Interviewer: The target is the conjugal transfer protein TraJ from Klebsiella.

Target sequence: MERSSLCGSSVIFNEAVFLLSPVRSGFIKKLNEFKNALGFLTDVQIETLALYSFGASHNQISEVLNIAVGTSKNRVNRILAALPIRTREEVFYFLFASGMAFSFCKVVTELIGSRVNKLLTK

Starting binder sequence: QYKMSEKLRKEQLKEAKELMKESKGMSPEIQELYELMYKMVEARSPKIPLKYFKKFAKKAAEIYKKA

Predicted starting complex, target first:
Amino acid sequence: MERSSLCGSSVIFNEAVFLLSPVRSGFIKKLNEFKNALGFLTDVQIETLALYSFGASHNQISEVLNIAVGTSKNRVNRILAALPIRTREEVFYFLFASGMAFSFCKVVTELIGSRVNKLLTK
Amino acid sequence: QYKMSEKLRKEQLKEAKELMKESKGMSPEIQELYELMYKMVEARSPKIPLKYFKKFAKKAAEIYKKA
């Protein structure tokens, strides 16, 4: 984790820190822990976290990823336990502040697009 | 504070434009997701990327509900 180096991410990071100023030093520490922890997640954990952070229910995650609902629940719980956060809202804003917003949007769009494309061709 | 990331912003903007071009054969809903990604990166004000990130999340959730 060398740097928060995404162009739009740099602007977003500063805005998020400014908007959360009452907890700025604690927020930056948690943000650095969050960014570091993301580096240890597997590809399937990243996909699951991306869908979860953008509001997908476990039923919806299970359908998009073709996994059991119970698997979705267990995976999200393990991911959140590895992150310095407790809620879906925190994941969403930490993704924004971390500079990963564009990358996660790309992951979600590709997952949804693949499912839609599968329905149209089958 | 992150002015040195302008090179990366330009790279993301180029990628977002290419993705929108490639999406033209996809459903209108998917094209809209790529457009929101472009608008998020294109923004020059710090507040506008968060606005489009929230709009992206809302649109993605709408697509989930239809499935």

Designer: All the structures and binding outcomes we discuss are computed predictions, not measurements.

Interviewer: The first trial is Pro46Glu, at a binder loop position with no steady hold on the target. What happens?

Designer: The variant is predicted to bind much more weakly, and it has no reliable placement on the target. Proline restricts the backbone, so it may help the loop position the neighbouring helices. The starting design remains the running best.

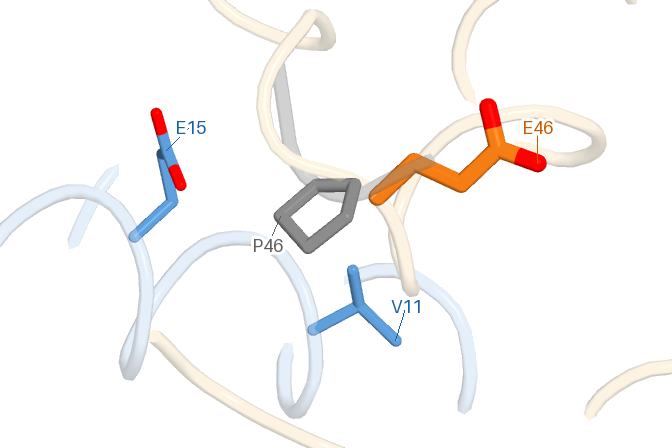
Pro46Glu overlaid on the earlier pose, with the old side chain gray, the new one orange, and target Val11 and Glu15 blue. Only one of the repeated predictions is pictured each time, with dashes for its possible hydrogen bonds; only those that persist from model to model count as bonds in the text.

Interviewer: Met40, in the binder's second helix, rests against target Ala101 and Phe102. What does Met40Glu do?

Designer: It is predicted to bind far worse, and no convincing complex emerges. The likely cost is burying a charge against a nonpolar patch that suits methionine.

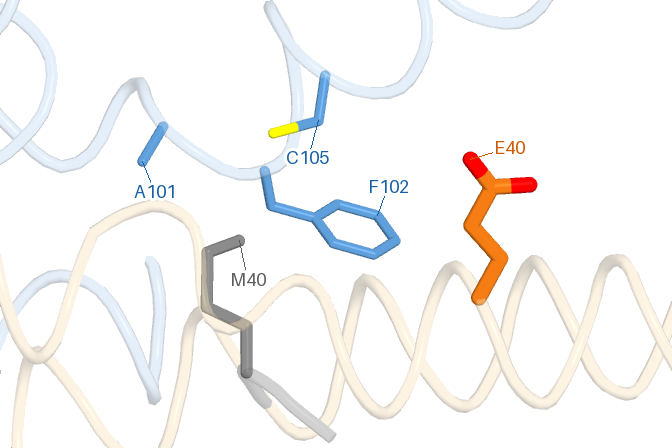
Met40Glu overlaid on the earlier pose, with target Ala101, Phe102 and Cys105.

Interviewer: In the same helix, Ile30 meets target Ile112 and Gly113. How about Ile30Met?

Designer: It is predicted to bind about as well, and is not carried forward. Methionine meets the same two residues, while binder Glu15 adds packing against target Lys106. Either hydrophobic side chain seems to serve here.

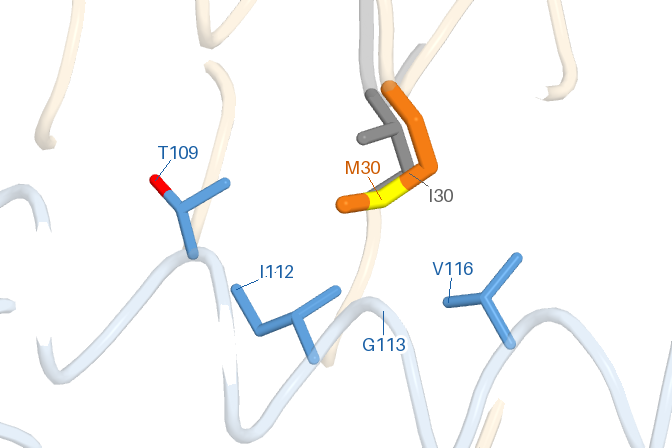
Ile30Met with target Thr109, Ile112, Gly113 and Val116.

Interviewer: What about Lys3Asn, early in the binder's first helix, where lysine makes no consistent target contact?

Designer: This design is predicted to bind more tightly and becomes the running best. Asparagine makes no consistent contact either, so the contacts do not explain the gain.

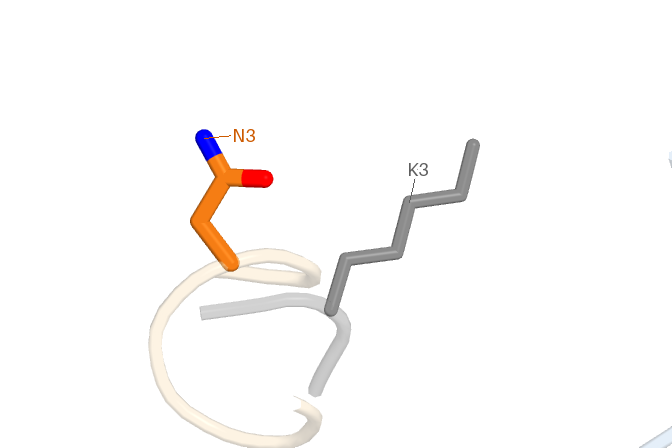
Lys3Asn with the old binder overlaid on the new pose and no target residue close enough to draw.

Interviewer: With Asn3 in place, what does Ala61Leu do? That alanine, in the binder's third helix, only grazes target Phe54.

Designer: The variant is predicted to bind better, so the running best now carries both replacements. Leucine lies against target Phe54, Gly55 and Ala56, and the binder shifts. Binder Phe53 gains contact with target Leu95, and binder Ala60 with target Phe54. Binder Tyr64 leaves target Ala56 and Gln60 and forms a hydrogen bond to target Glu47. The larger hydrophobic side chain probably covers surface that alanine cannot reach, and the rearrangement may also contribute.

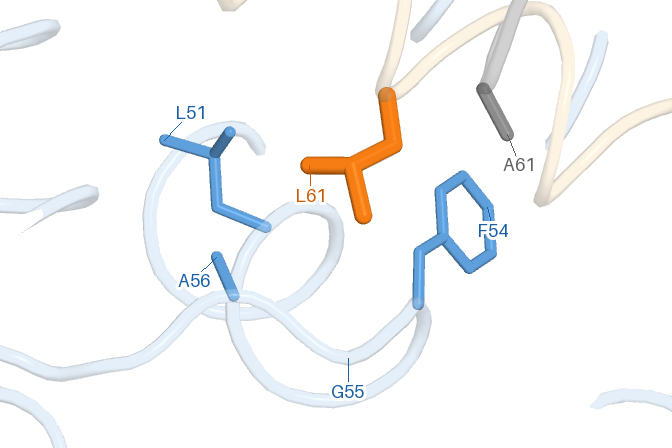
Ala61Leu with target Leu51, Phe54, Gly55 and Ala56.

Interviewer: The binder's loop residue Pro46 now brushes target Leu19. How does Pro46Glu fare in this setting?

Designer: Again it is predicted to bind much worse. The binder moves, and glutamate finds no steady partner, which fits the idea that proline supports the loop's shape.

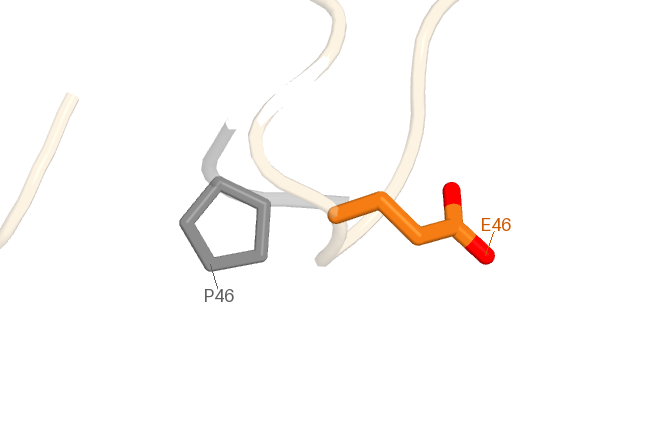
Pro46Glu with the old binder overlaid on the new pose and no target residue near enough to show.

Interviewer: Binder Tyr64, in the third helix, hydrogen bonds to target Glu47 and also contacts target Leu51, Val64, Ile112 and Arg115. What comes of Tyr64Trp?

Designer: It is predicted to bind far more weakly. In a shifted pose, tryptophan trades target Glu47 for Ala56 and Gln60, keeping the other partners. Binder Phe53 and Ala60 lose their recently gained contacts. The bulkier ring, lacking tyrosine's hydroxyl, may disturb how the helix sits.

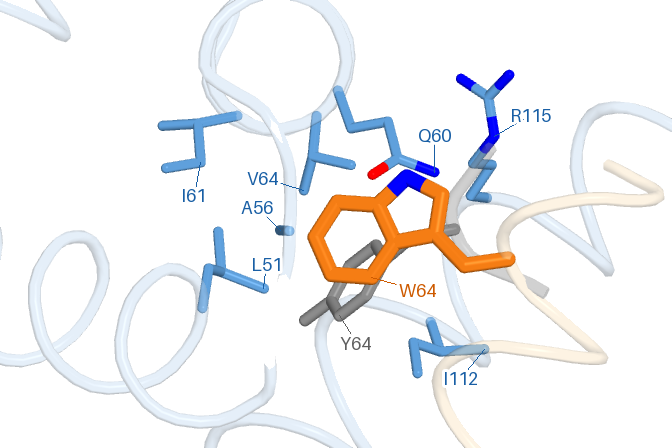
Tyr64Trp with target residues including Leu51, Ala56, Gln60, Ile112 and Arg115.

Interviewer: And Gln12Leu, where the binder's first helix leans on target Phe102?

Designer: That variant is predicted to bind much worse, with no dependable pose. Leucine might seem a natural partner for an aromatic ring, but glutamine's shape or polar tip may suit this position better.

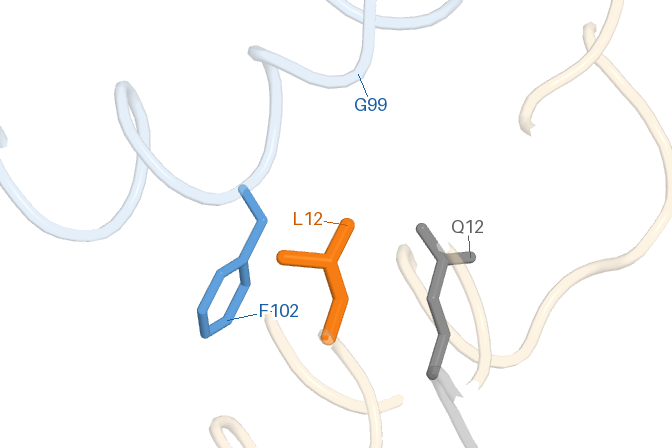
Gln12Leu with target Gly99 and Phe102.

Interviewer: Ile63, in the binder's third helix, touches target Ile112. What is the effect of Ile63Val?

Designer: The design is predicted to bind more weakly. Valine still reaches target Ile112, but binder Ala67 loses contact with target Arg115. With one carbon fewer, the packing is probably less snug.

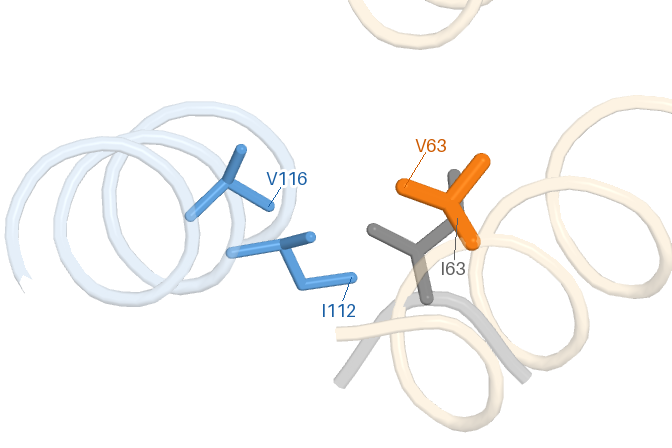
Ile63Val with target Ile112 and Val116.

Interviewer: Ser23 sits in the binder's first helix without a regular target partner. What about Ser23Ala?

Designer: It is predicted to bind far worse. Alanine has no regular partner either, yet binder Tyr64 loses both its hydrogen bond and its packing with target Glu47. The effect appears indirect, and the contacts do not reveal its route.

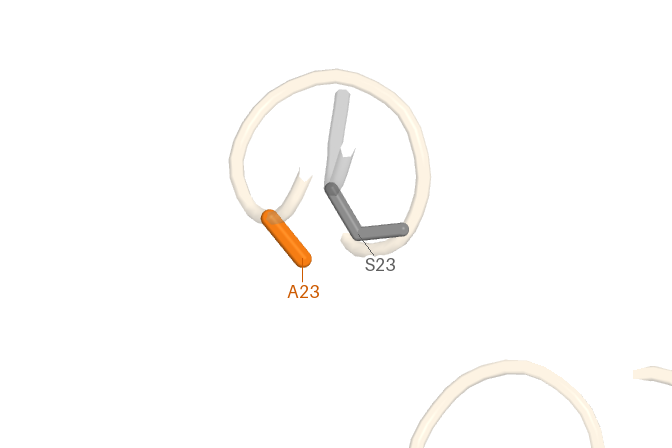
Ser23Ala, with no target residue within drawing range.

Interviewer: Back at the binder proline that skims target Leu19, how does Pro46Ser do?

Designer: The variant is predicted to bind much more weakly. Serine makes no lasting contact and the pose changes. Binder Ala60 leaves target Phe54, and binder Tyr64 exchanges target Glu47 for Gln60. Since both a neutral and a charged replacement fare badly, losing proline is the likely common cause.

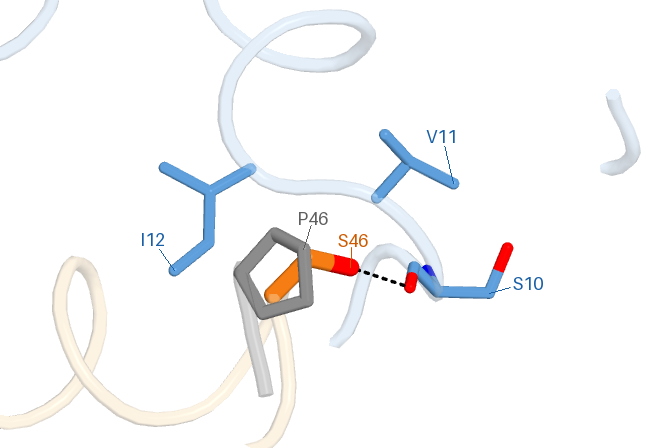
Pro46Ser with the old binder overlaid on the new pose, beside target Ser10, Val11 and Ile12.

Interviewer: Ala67, at the binder's tail, lies against target Arg115. What does Ala67Glu bring?

Designer: It is predicted to bind much worse, and its placement becomes uncertain. Glutamate could in principle pair with arginine, but nearby opposite charges do not guarantee a salt bridge. The cause of the loss is unclear.

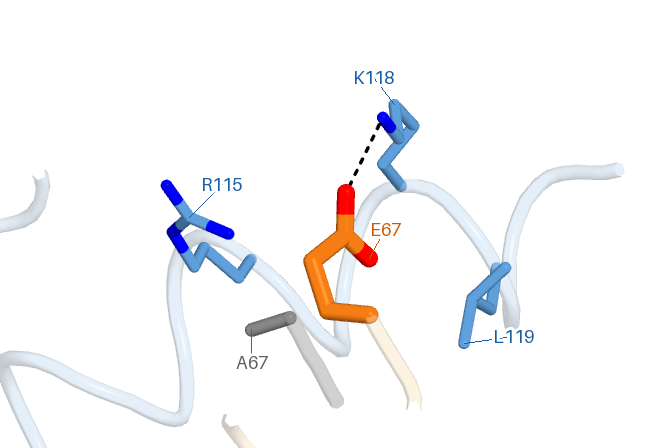
Ala67Glu with target Arg115, Lys118 and Leu119.

Interviewer: In the binder's third helix, Lys54 rests on target Phe92. What happens with Lys54Val?

Designer: This one is predicted to bind far more weakly, without a trustworthy pose. Lysine's long carbon chain can lie along an aromatic ring. Valine is shorter and less favorable in helices, and either property could matter.

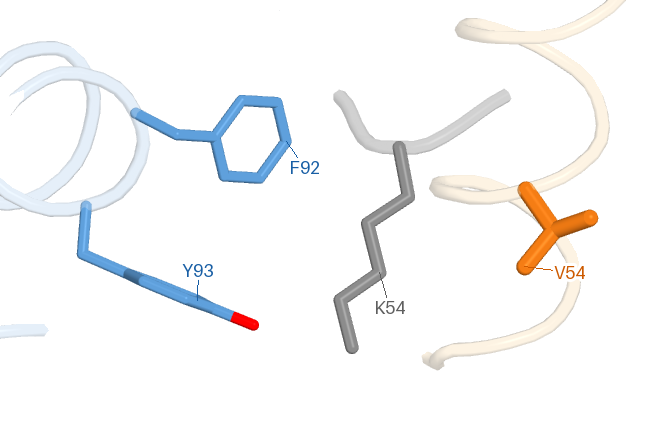
Lys54Val overlaid on the earlier pose, with target Phe92 and Tyr93.

Interviewer: Further along that helix, Phe56 contacts target Phe54, Cys105 and Val108. How about Phe56Ile?

Designer: The design is predicted to bind far worse, and no clear binding arrangement appears. Isoleucine is hydrophobic too, but its branched shape probably cannot fill the space of a broad, flat ring.

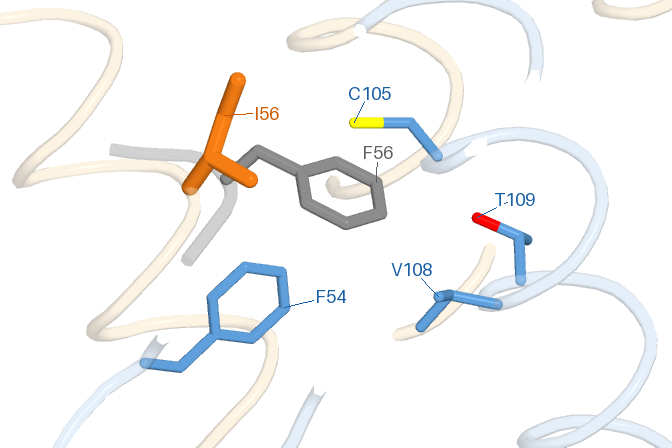
Phe56Ile overlaid on the earlier pose, with target Phe54, Cys105, Val108 and Thr109.

Interviewer: Glu15, in the binder's first helix, touches target Phe102 and Lys106 and forms a salt bridge with that lysine. What does Glu15Met do?

Designer: It is predicted to bind much more weakly, with no settled position on the target. Methionine offers similar length but no charge, so losing the salt bridge is a plausible reason.

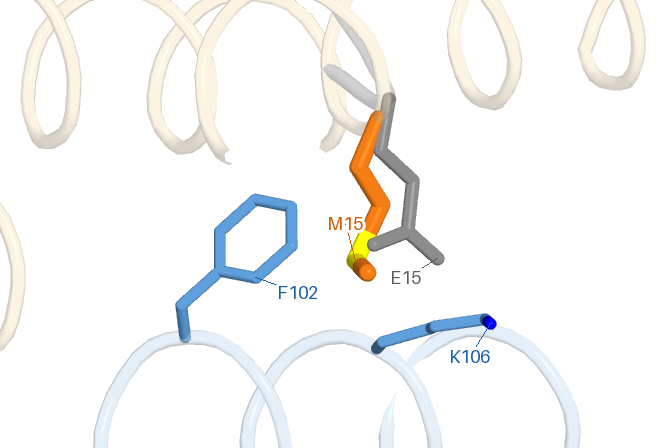
Glu15Met overlaid on the earlier pose, with target Phe102 and Lys106.

Interviewer: And Ser5Val, near the start of that helix, where serine has no stable target contact?

Designer: The variant is predicted to bind worse. Valine has no stable contact either, but the binder repositions. Its Phe53 loses target Leu95, its Ala60 loses target Phe54, and its Tyr64 gives up the hydrogen bond to target Glu47 while gaining target Gln60. Serine often stabilizes the start of a helix, a role valine may fill poorly.

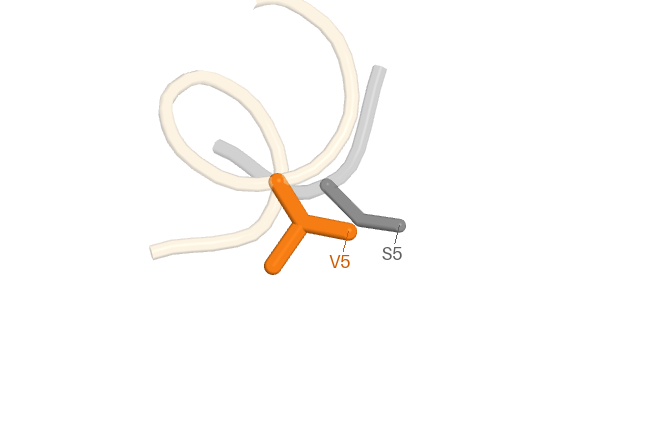
Ser5Val with the old binder overlaid on the new pose and no target residue close enough to show.

Interviewer: Ala57, in the binder's third helix, sits against target Phe54 and Phe92. How does Ala57Trp turn out?

Designer: It is predicted to bind much worse. Tryptophan keeps both partners and adds target Ala50 and Val108, but binder Phe53 loses target Phe54, and binder Tyr64 loses its packing against target Glu47. The large ring seems to make its contacts at its neighbours' expense.

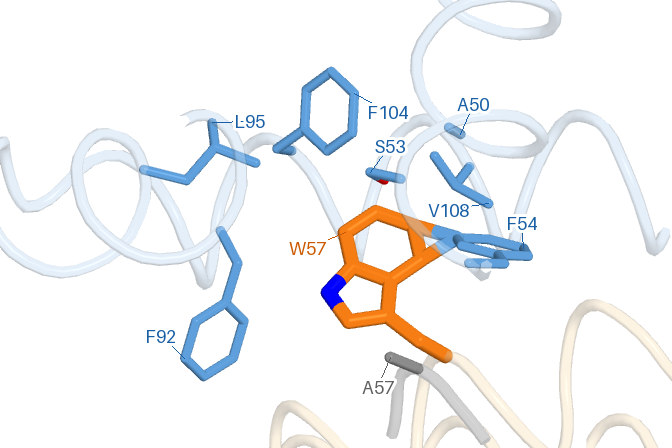
Ala57Trp with target residues including Ala50, Phe54, Phe92 and Val108.

Interviewer: Ala16, in the binder's first helix, contacts target Phe102. What follows from Ala16Gln?

Designer: That design is predicted to bind far more weakly and cannot be placed with confidence. A methyl group probably fits closely against the ring, leaving little room for a longer, polar side chain.

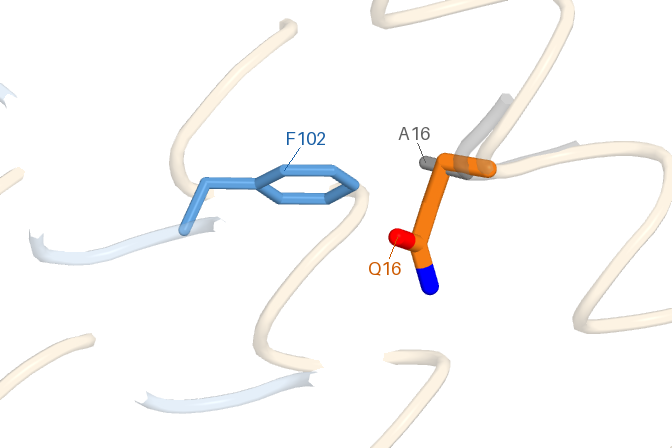
Ala16Gln overlaid on the earlier pose, with target Phe102.

Interviewer: Returning to binder Phe56, against target Phe54, Cys105 and Val108, what about Phe56Met?

Designer: It too is predicted to bind much worse, with no reliable pose. Neither flexible methionine nor branched isoleucine substitutes for phenylalanine, suggesting that the ring's size and shape matter beyond hydrophobicity.

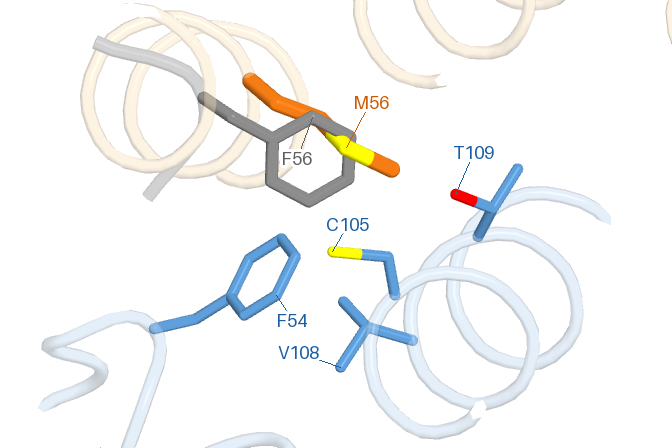
Phe56Met with target Phe54, Cys105, Val108 and Thr109.

Interviewer: Which design is best overall?

Designer: The one carrying Lys3Asn and Ala61Leu. It is predicted to bind far more tightly than the starting design, and its interface is modelled with confidence.

Final sequence: QYNMSEKLRKEQLKEAKELMKESKGMSPEIQELYELMYKMVEARSPKIPLKYFKKFAKKALEIYKKA

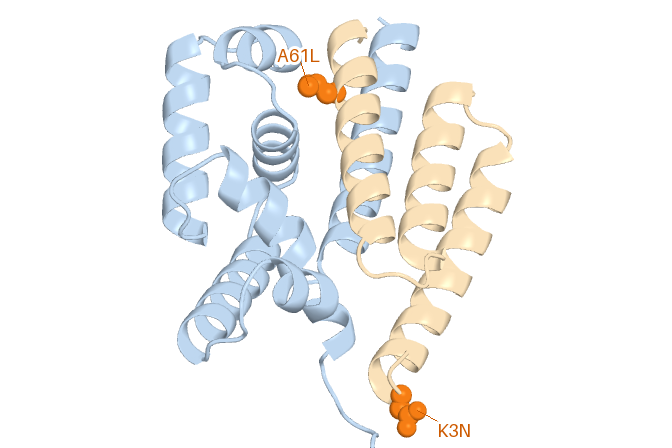
The whole final complex, with the target pale blue, the binder pale orange, and the side chains from Lys3Asn and Ala61Leu as orange spheres.

Interviewer: What does this target want from a binder?

Designer: The predictions favor closely fitted hydrophobic packing. The binder's third helix covers target Phe54, Phe92 and Phe96, with binder Phe53 touching all three, though no trial tests it. Along that helix they favor a long side chain like lysine at 54, an aromatic ring at 56, a small residue at 57, leucine at 61, isoleucine at 63, and tyrosine at 64 within reach of target Glu47.

Around target Phe102, they favor binder Gln12, a small Ala16 and a nonpolar Met40, with binder Glu15 pairing with target Lys106. Binder position 30 accepts isoleucine or methionine. Away from the main contacts, they favor the binder's Asn3, Ser5, Ser23 and Pro46.

The changes to avoid in the binder, on these predictions, are glutamate at 40 or 67, extra bulk at 16, 57 or 64, and loss of the loop proline, the ring at 56 or the charge at 15. Added size is favored at 61, where alanine appears to leave room to fill.